# Fitting a nanobody to an ABM domain protein

The surface this binder covers runs along a helical stretch of the target, through a proline-rich loop and onto the edge of a strand. The target is an ABM domain-containing protein from the Terrabacteria group, possibly one domain of a longer chain, and the binder is a 119-residue nanobody. Every structure and outcome here comes from prediction, with nothing measured at the bench.

Target sequence: MAIAIIADVPGQTKEGYEQTIRLLGDALKEAHGFIMHFSYPVEGGWHVVEVWESSRDAAEWFARHVHPNLPPDIKPERHVQELHTLIRR

Starting nanobody: EVQLVESGGGLVQPGGSLRLSCAASGFNLDDYLMSWVRQAPGKGLEWVSYIVDLLDYTNYADSVKGRFTISRDNSKNTLYLQMNSLRAEDTASYYCAREDLLRSSDIVWGQGTLVTVSS

Predicted structure:
């Protein structure tokens, strides 16, 4: 079942976000089950939304690529939402 | 009640080996990302290794790859770190941690076990 992951990243800056995309963006485009990623600044940080074909596909991406690039004491502020409808162009 | 209790630390000479244990209670190890994290004196936290059982996946920091092995025994609900070819740079407090990859949840930490590598 397709999911959306909504993450708040307190303290993230434009430059910090763009550096992360330079590091991981190409691998993300090739990740199994990846559908889309978009982001925008918010007061005090950054907001990221991703859509995946399954929670298992997203979990595998985070385990392989995201987790090793986070400080060990950082707790991601993520909300996972199962999608009822997904319409693409 | 969720708890993690580390053991197996101690003083060891360079080149030596130690096996760390992390006994988990109040939850099932294989439902979570389980990790070893270390903190050298006066330094920040550094992840060492982690295992995600549901994905059949393990990973290691480059500094320990080939020397350390993470494993688990689900019948004892216990996580292990086998540390071989120890170096002075491995001196640290070693912590076991539990986390969820996707959902927001608190990280559960153990109290740590000290490993000292010295001549």
């Amino acid at each position: 079942m397709a999911i959306a992951i909504i993450a708040d990243v307190p303290g993230q800056t434009k430059e910090g976000y763009e550096q992360t995309i330079r590091l991981l963006g190409d691998a993300l485009k090739e990740a199994h089950g990846f559908i889309m990623h978009f982001s925008y600044p918010v007061e005090g940080g950054w907001h990221v939304v991703e859509v995946w074909e399954s929670s298992r596909d997203a979990a595998e991406w985070f385990a392989r690529h995201v987790h090793p690039n986070l400080p060990p004491d950082i707790k991601p502020e993520r909300h996972v939402q199962e999608l009822h409808t997904l319409i693409r162009r | 009640e969720v708890q993690l209790v580390e053991s197996g630390g101690g003083l060891v000479q360079p080149g030596g080996s130690l096996r760390l244990s992390c006994a988990a209670s109040g939850f099932n190890l294989d439902d979570y990302l389980m990790s070893w994290v270390r903190q050298a004196p006066g330094k920040g936290l550094e992840w060492v290794s982690y295992i995600v059982d549901l994905l059949d996946y393990t990973n290691y920091a480059d500094s320990v790859k080939g020397r350390f092995t993470i494993s688990r025994d689900n019948s004892k609900n216990t996580l292990y770190l086998q540390m071989n070819s120890l170096r002075a740079e491995d001196t640290a407090s070693y912590y076991c941690a539990r986390e969820d990859l996707l959902r927001s949840s608190d990280i559960v930490w153990g109290q740590g076990t000290l490993v000292t590598v010295s001549s």

Numbering is sequential along each chain and follows no antibody scheme. The nanobody's three binding loops, CDR1, CDR2 and CDR3, sit on a scaffold called the framework. All substitutions are in the nanobody, and each candidate is compared with the template, the best design up to that point.

## 1. How does R to Y at position 103 fare?

Result: The candidate scores far below the template. The binder's R103, in CDR3, only grazes target R78 and V80, yet with tyrosine there the complex has no reliable predicted arrangement. So light a contact does not explain the drop, though a rigid ring may be harder to accommodate than a flexible chain.

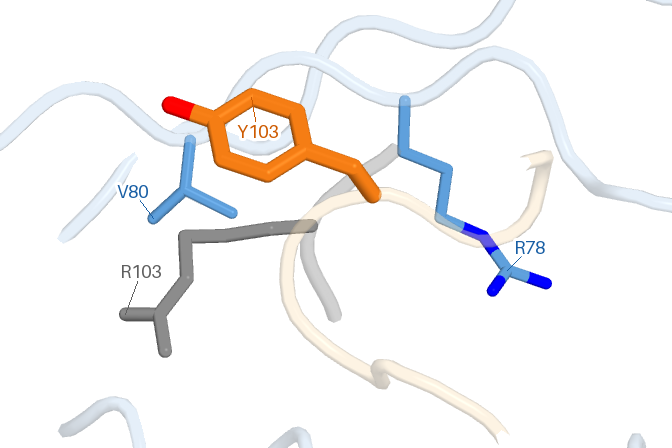
R to Y at position 103, overlaid on the template's pose near target R78 and V80, with the old side chain gray, the new one orange and target residues blue. These views use one predicted model apiece and draw its polar contacts as dashes; the text counts only contacts that most of the models share.

## 2. What comes of L to F at position 33, Y to I at position 50 and L to I at position 101?

Result: Together they underperform badly in silico. In the template, CDR1's L33 rests on target H67. CDR2's Y50 lies against target A63, H67 and P68 and hydrogen bonds to the A63 backbone. CDR3's L101 covers target A59, F62 and A63, while its backbone bonds to R78.

The candidate cannot be placed with confidence. Isoleucine lacks tyrosine's hydrogen-bonding hydroxyl, but any of the three changes could be responsible.

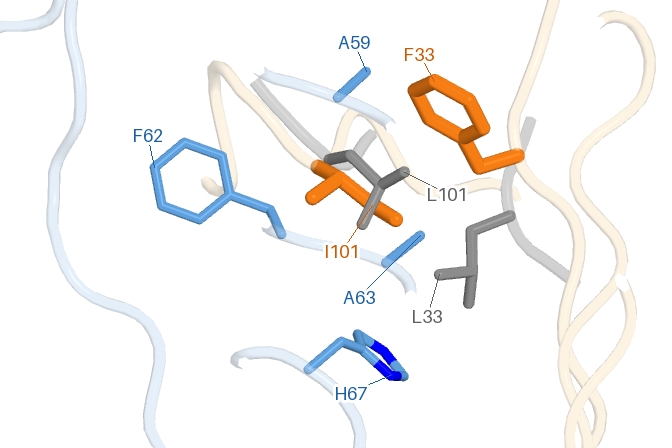
L to I at position 101 and L to F at position 33, with target A59, F62, A63 and H67.

## 3. What does R to M at position 103 do?

Result: It scores about level with the template, which stays. Methionine settles against target V80, which arginine only brushed. Meanwhile the binder's framework W47 gains contact with target H67 and moves its hydrogen bond from the backbone of P68 to that of L70. Position 103 apparently needs no positive charge, and flexibility may be what methionine and arginine offer over tyrosine.

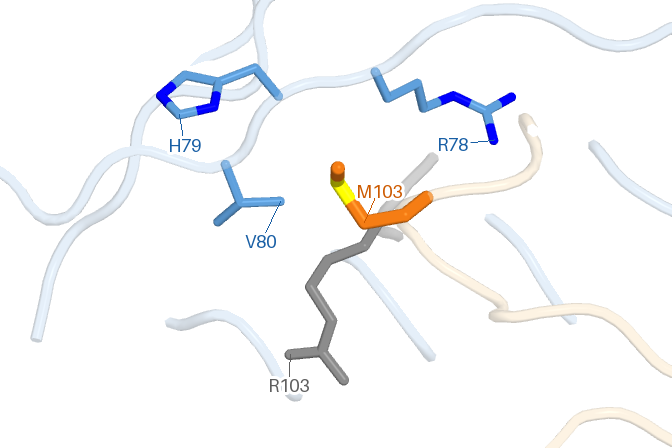
R to M at position 103, with target R78, H79 and V80.

## 4. What about L to I at position 55, L to Q at position 102 and S to K at position 105?

Result: The set is computed to be highly unfavorable. In the template, CDR2's L55 leans on target R56 and A59. In CDR3, L102 nestles against target S55, A58, A59 and F62, and S105 skims K75.

No dependable docking emerges. Glutamine brings a polar group to a mostly nonpolar patch, and lysine may repel target K75, but the candidate cannot separate the three effects.

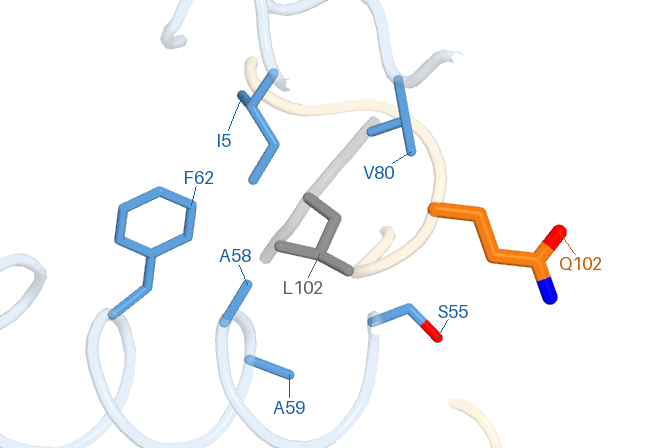
L to Q at position 102, overlaid on the template's pose near target I5, S55, A58, A59, F62 and V80.

## 5. How do Y to Q at position 57, L to W at position 102 and S to D at position 105 perform?

Result: This combination lands far below the template. The binder's Y57, in CDR2, normally lies across target A63 and R64, with L102 on the patch around F62 and S105 just reaching K75. The candidate's position on the target is uncertain. Aspartate could in principle pair with K75, while glutamine gives up a flat ring and tryptophan may crowd the patch. No single substitution can be blamed.

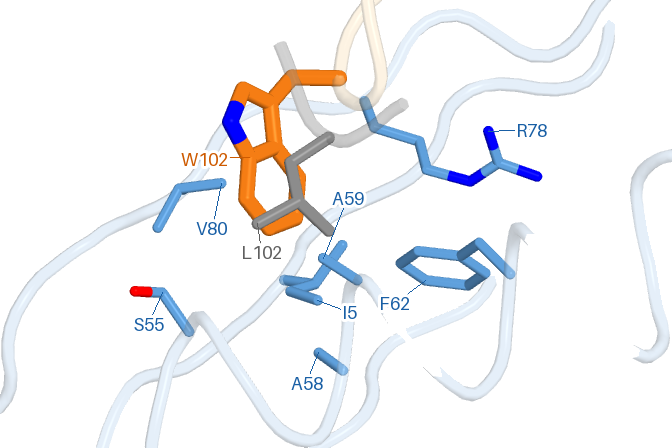
L to W at position 102, with target I5, S55, A58, A59, F62, R78 and V80.

## 6. Where does L to R at position 102 lead?

Result: The candidate underperforms by a wide margin in silico. Leucine's fit against target S55, A58, A59 and F62 gives way to a complex with no trustworthy geometry. This time the change is isolated, and it suggests that a patch built largely from alanines and a phenylalanine has little to offer a long, charged side chain.

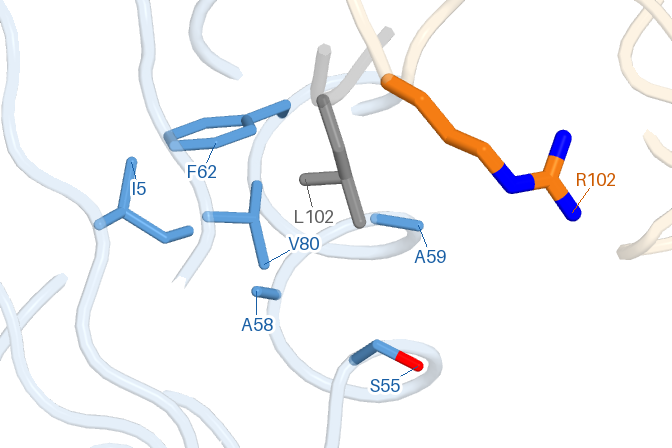
L to R at position 102, overlaid on the template's pose near target I5, S55, A58, A59, F62 and V80.

## 7. What happens with S to N at position 104?

Result: It scores below the template. The binder's S104, in CDR3, hydrogen bonds to target E77 and pairs backbone to backbone with R78 at the strand edge. With asparagine, the binding mode is unresolved. Asparagine can also form hydrogen bonds, so its greater size may be the problem where two backbones come so close.

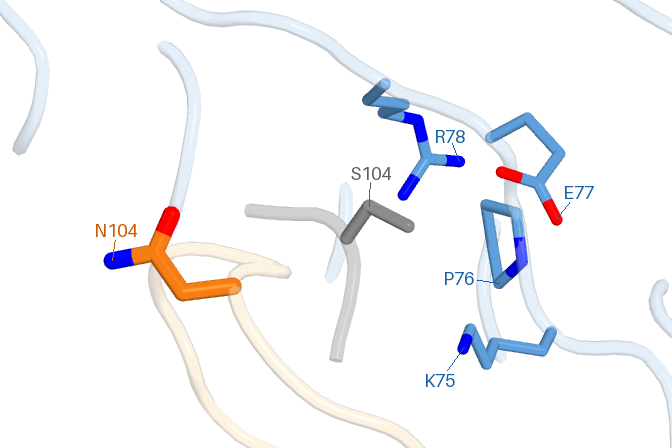
S to N at position 104, overlaid on the template's pose near target K75, P76, E77 and R78.

## 8. How does I to Q at position 107 compare?

Result: The substitution is computed to be strongly unfavorable. The binder's I107, late in CDR3, sits against D73 in the target's loop, and the glutamine version has no convincing placement. A polar side chain might seem a natural neighbor for aspartate, but isoleucine's compact, nonpolar shape may matter more, either for the contact or for supporting CDR3.

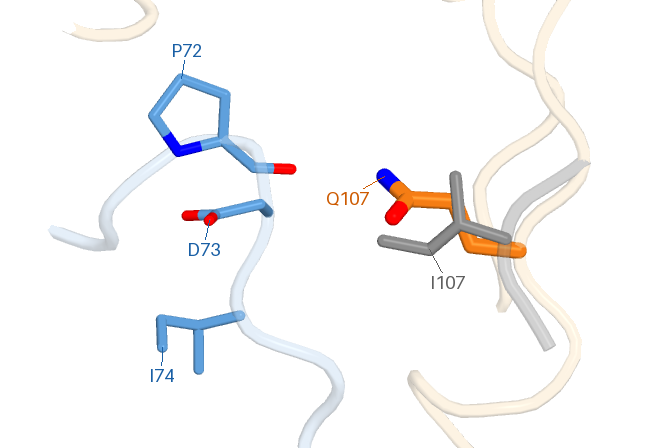
I to Q at position 107, overlaid on the template's pose near target P72, D73 and I74.

## 9. What is the effect of Y to R at position 57?

Result: The candidate falls far below the template. The binder's tyrosine lies on target A63 and R64, whereas arginine leaves the docking in doubt. Arginine could conceivably reach target E60, but it also brings positive charge next to R64 and removes a ring that appears to fit this part of the helix.

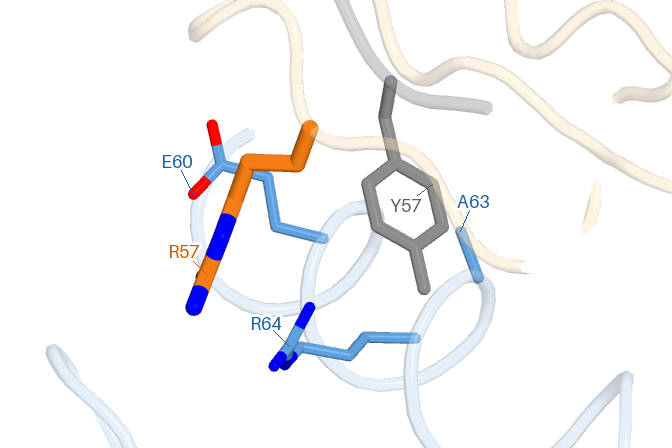
Y to R at position 57, with target E60, A63 and R64.

## 10. What do L to E at position 54, T to I at position 58 and E to R at position 99 bring?

Result: The trio outperforms the template in silico and is carried forward. In CDR3, E99 hardly reaches target H67, but R99 lies against it and hydrogen bonds to the backbone of target P72 and I74. Arginine's length and hydrogen bond donors suit a loop with exposed carbonyl oxygens.

In CDR2, the backbone of L54 bonds to target R56, which E54 only grazes here. Position 58 makes no lasting target contact with either residue. R99 is the most visible explanation, though no candidate tests it alone.

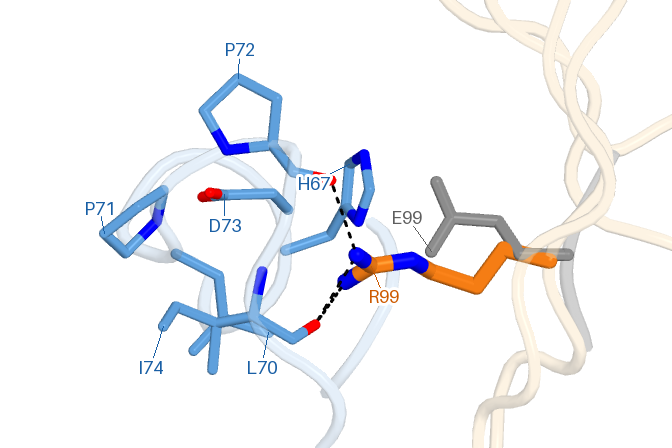
E to R at position 99, with target H67, L70, P71, P72, D73 and I74.

## 11. How does L to T at position 102 turn out?

Result: It scores far below the new template. Leucine covers target S55, A58, A59 and F62, while threonine yields no credible arrangement. Threonine is shorter and partly polar, so it probably leaves the patch underfilled. Taken with arginine, and more tentatively glutamine and tryptophan, it points to a need for a medium-sized nonpolar side chain.

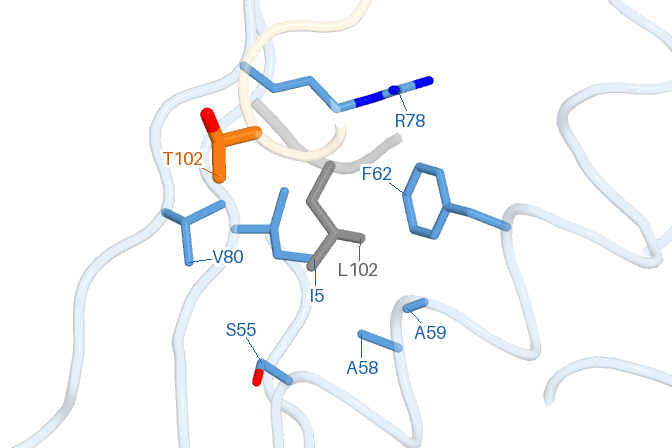
L to T at position 102, overlaid on the template's pose near target I5, S55, A58, A59, F62, R78 and V80.

## 12. What follows from L to I at position 55?

Result: The change is computed to be favorable, and the candidate becomes the template. Both side chains rest on target R56, A59 and E60. Elsewhere, the binder's W47 gains contact with target P72, S104 adds a hydrogen bond to the R78 backbone, and L102 loses touch with target S55.

Isoleucine branches closer to the backbone, which may subtly reseat the binder. Its presence in candidate 4 was therefore probably not that design's problem, although the template has changed since.

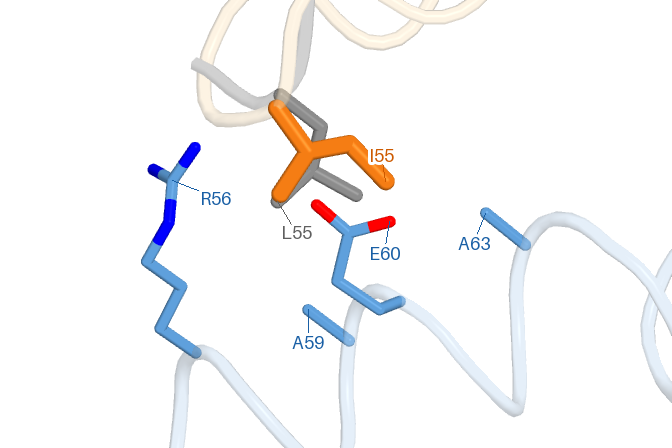
L to I at position 55, with target R56, A59, E60 and A63.

## 13. Does D to S at position 53 make a difference?

Result: The candidate scores above the template and replaces it. Neither residue at this CDR2 position keeps steady contact with the target, and the binder's W47 actually loses its contact with target P72. The interface does not explain the gain. One possibility is that removing a negative charge beside the binder's E54 helps the loop settle.

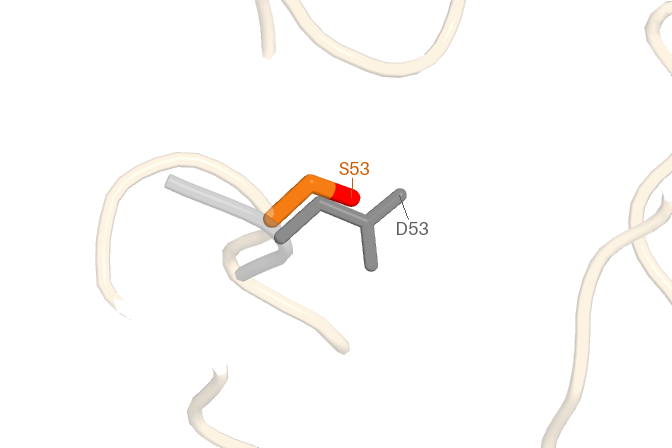
D to S at position 53, with no target residue near enough to draw.

## 14. What does I to W at position 55 produce?

Result: It underperforms heavily in silico. Isoleucine fits against target R56, A59 and E60, but with tryptophan the nanobody has no well-defined seat. Since both leucine and isoleucine are accommodated, the likely obstacle is the bulk of a double ring against the helix.

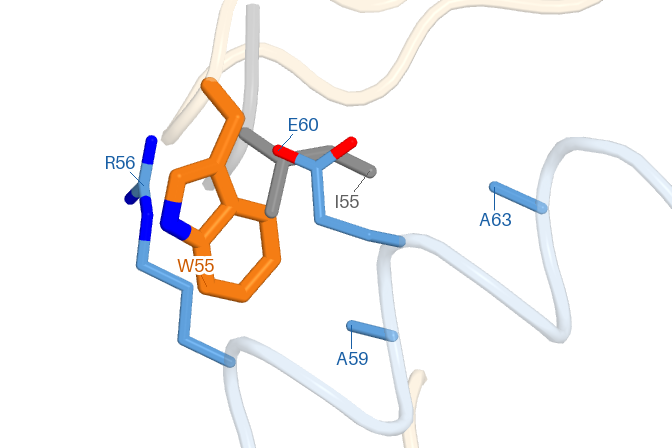
I to W at position 55, overlaid on the template's pose near target R56, A59, E60 and A63.

## 15. How does L to Y at position 33 measure up?

Result: The substitution is computed to be very unfavorable. The binder's L33 touches target H67, and the tyrosine version cannot be docked reliably. Ring stacking with histidine sounds attractive, but the binder's Y50 and R99 also meet H67, so space may be short. That would fit the phenylalanine in candidate 2 as well, though it came with other changes.

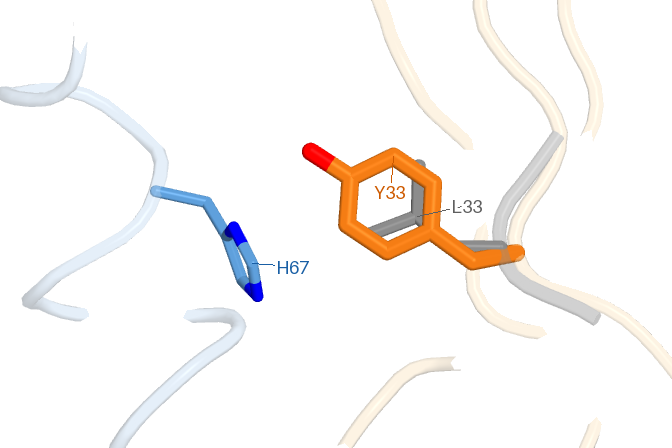
L to Y at position 33, with target H67.

## 16. What results from Y to W at position 57?

Result: The candidate scores far below the template. Tryptophan keeps tyrosine's contacts with target A63 and R64 and adds a hydrogen bond to the A63 backbone. The binder's Y50, V52 and L102 also gain contacts with target P68, A63 and A59, respectively. None of this accounts for the drop, and it shows that a richer set of contacts need not mean a better predicted design.

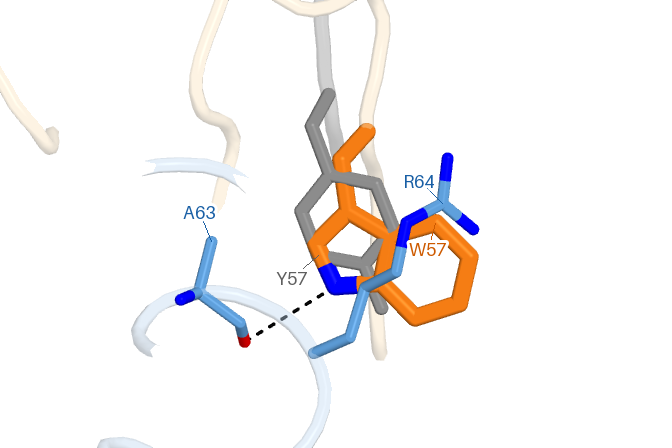
Y to W at position 57, with target A63 and R64.

## The best design

Candidate 13 is the overall best. It carries D to S at position 53, L to E at position 54, L to I at position 55, T to I at position 58 and E to R at position 99. It scores far above the starting nanobody, and its interface is predicted with moderate confidence.

Final nanobody: EVQLVESGGGLVQPGGSLRLSCAASGFNLDDYLMSWVRQAPGKGLEWVSYIVSEIDYINYADSVKGRFTISRDNSKNTLYLQMNSLRAEDTASYYCARRDLLRSSDIVWGQGTLVTVSS

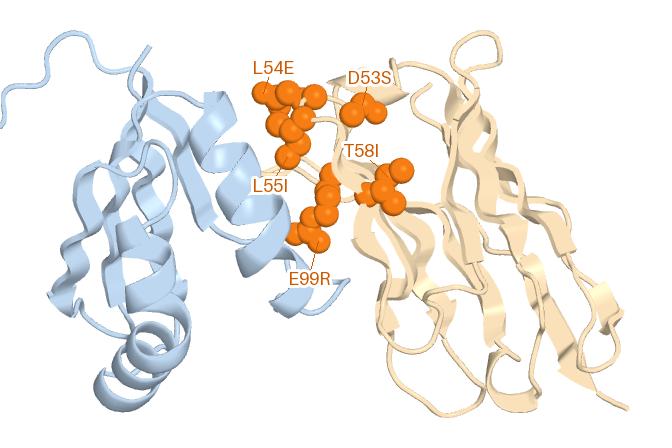
The whole final complex, with the target pale blue, the binder pale orange and side chains that differ from the start as orange spheres.

## What this target wants from a binder

Along the helical stretch, the predictions favor nonpolar side chains of moderate size. The binder's L101 and L102 flank target F62, with L102 also meeting I5 and A58 in the final model. I55 rests on target R56, A59 and E60, and L33 on H67. Tyrosine is the preferred residue among those tried at position 57, and the binder's Y50 bonds to the target's A63 backbone.

Around target P72 and D73, the modelled interface relies on the binder's I107 and framework V37, L45 and W109, with W47 nearby on P68. Polar contacts go largely to the target's backbone: R99, favored as part of a trio, reaches P72 and I74, while the small S104 bonds to P76 and R78. The binder's D106 also forms a salt bridge with target K75, though no substitution tests it.

The predictions favor keeping a flexible arginine or methionine at position 103 and serine over aspartate at 53. They argue against tyrosine at 33 or 103, tryptophan at 55 or 57, arginine at 57, charged or polar residues at 102, asparagine at 104 and glutamine at 107.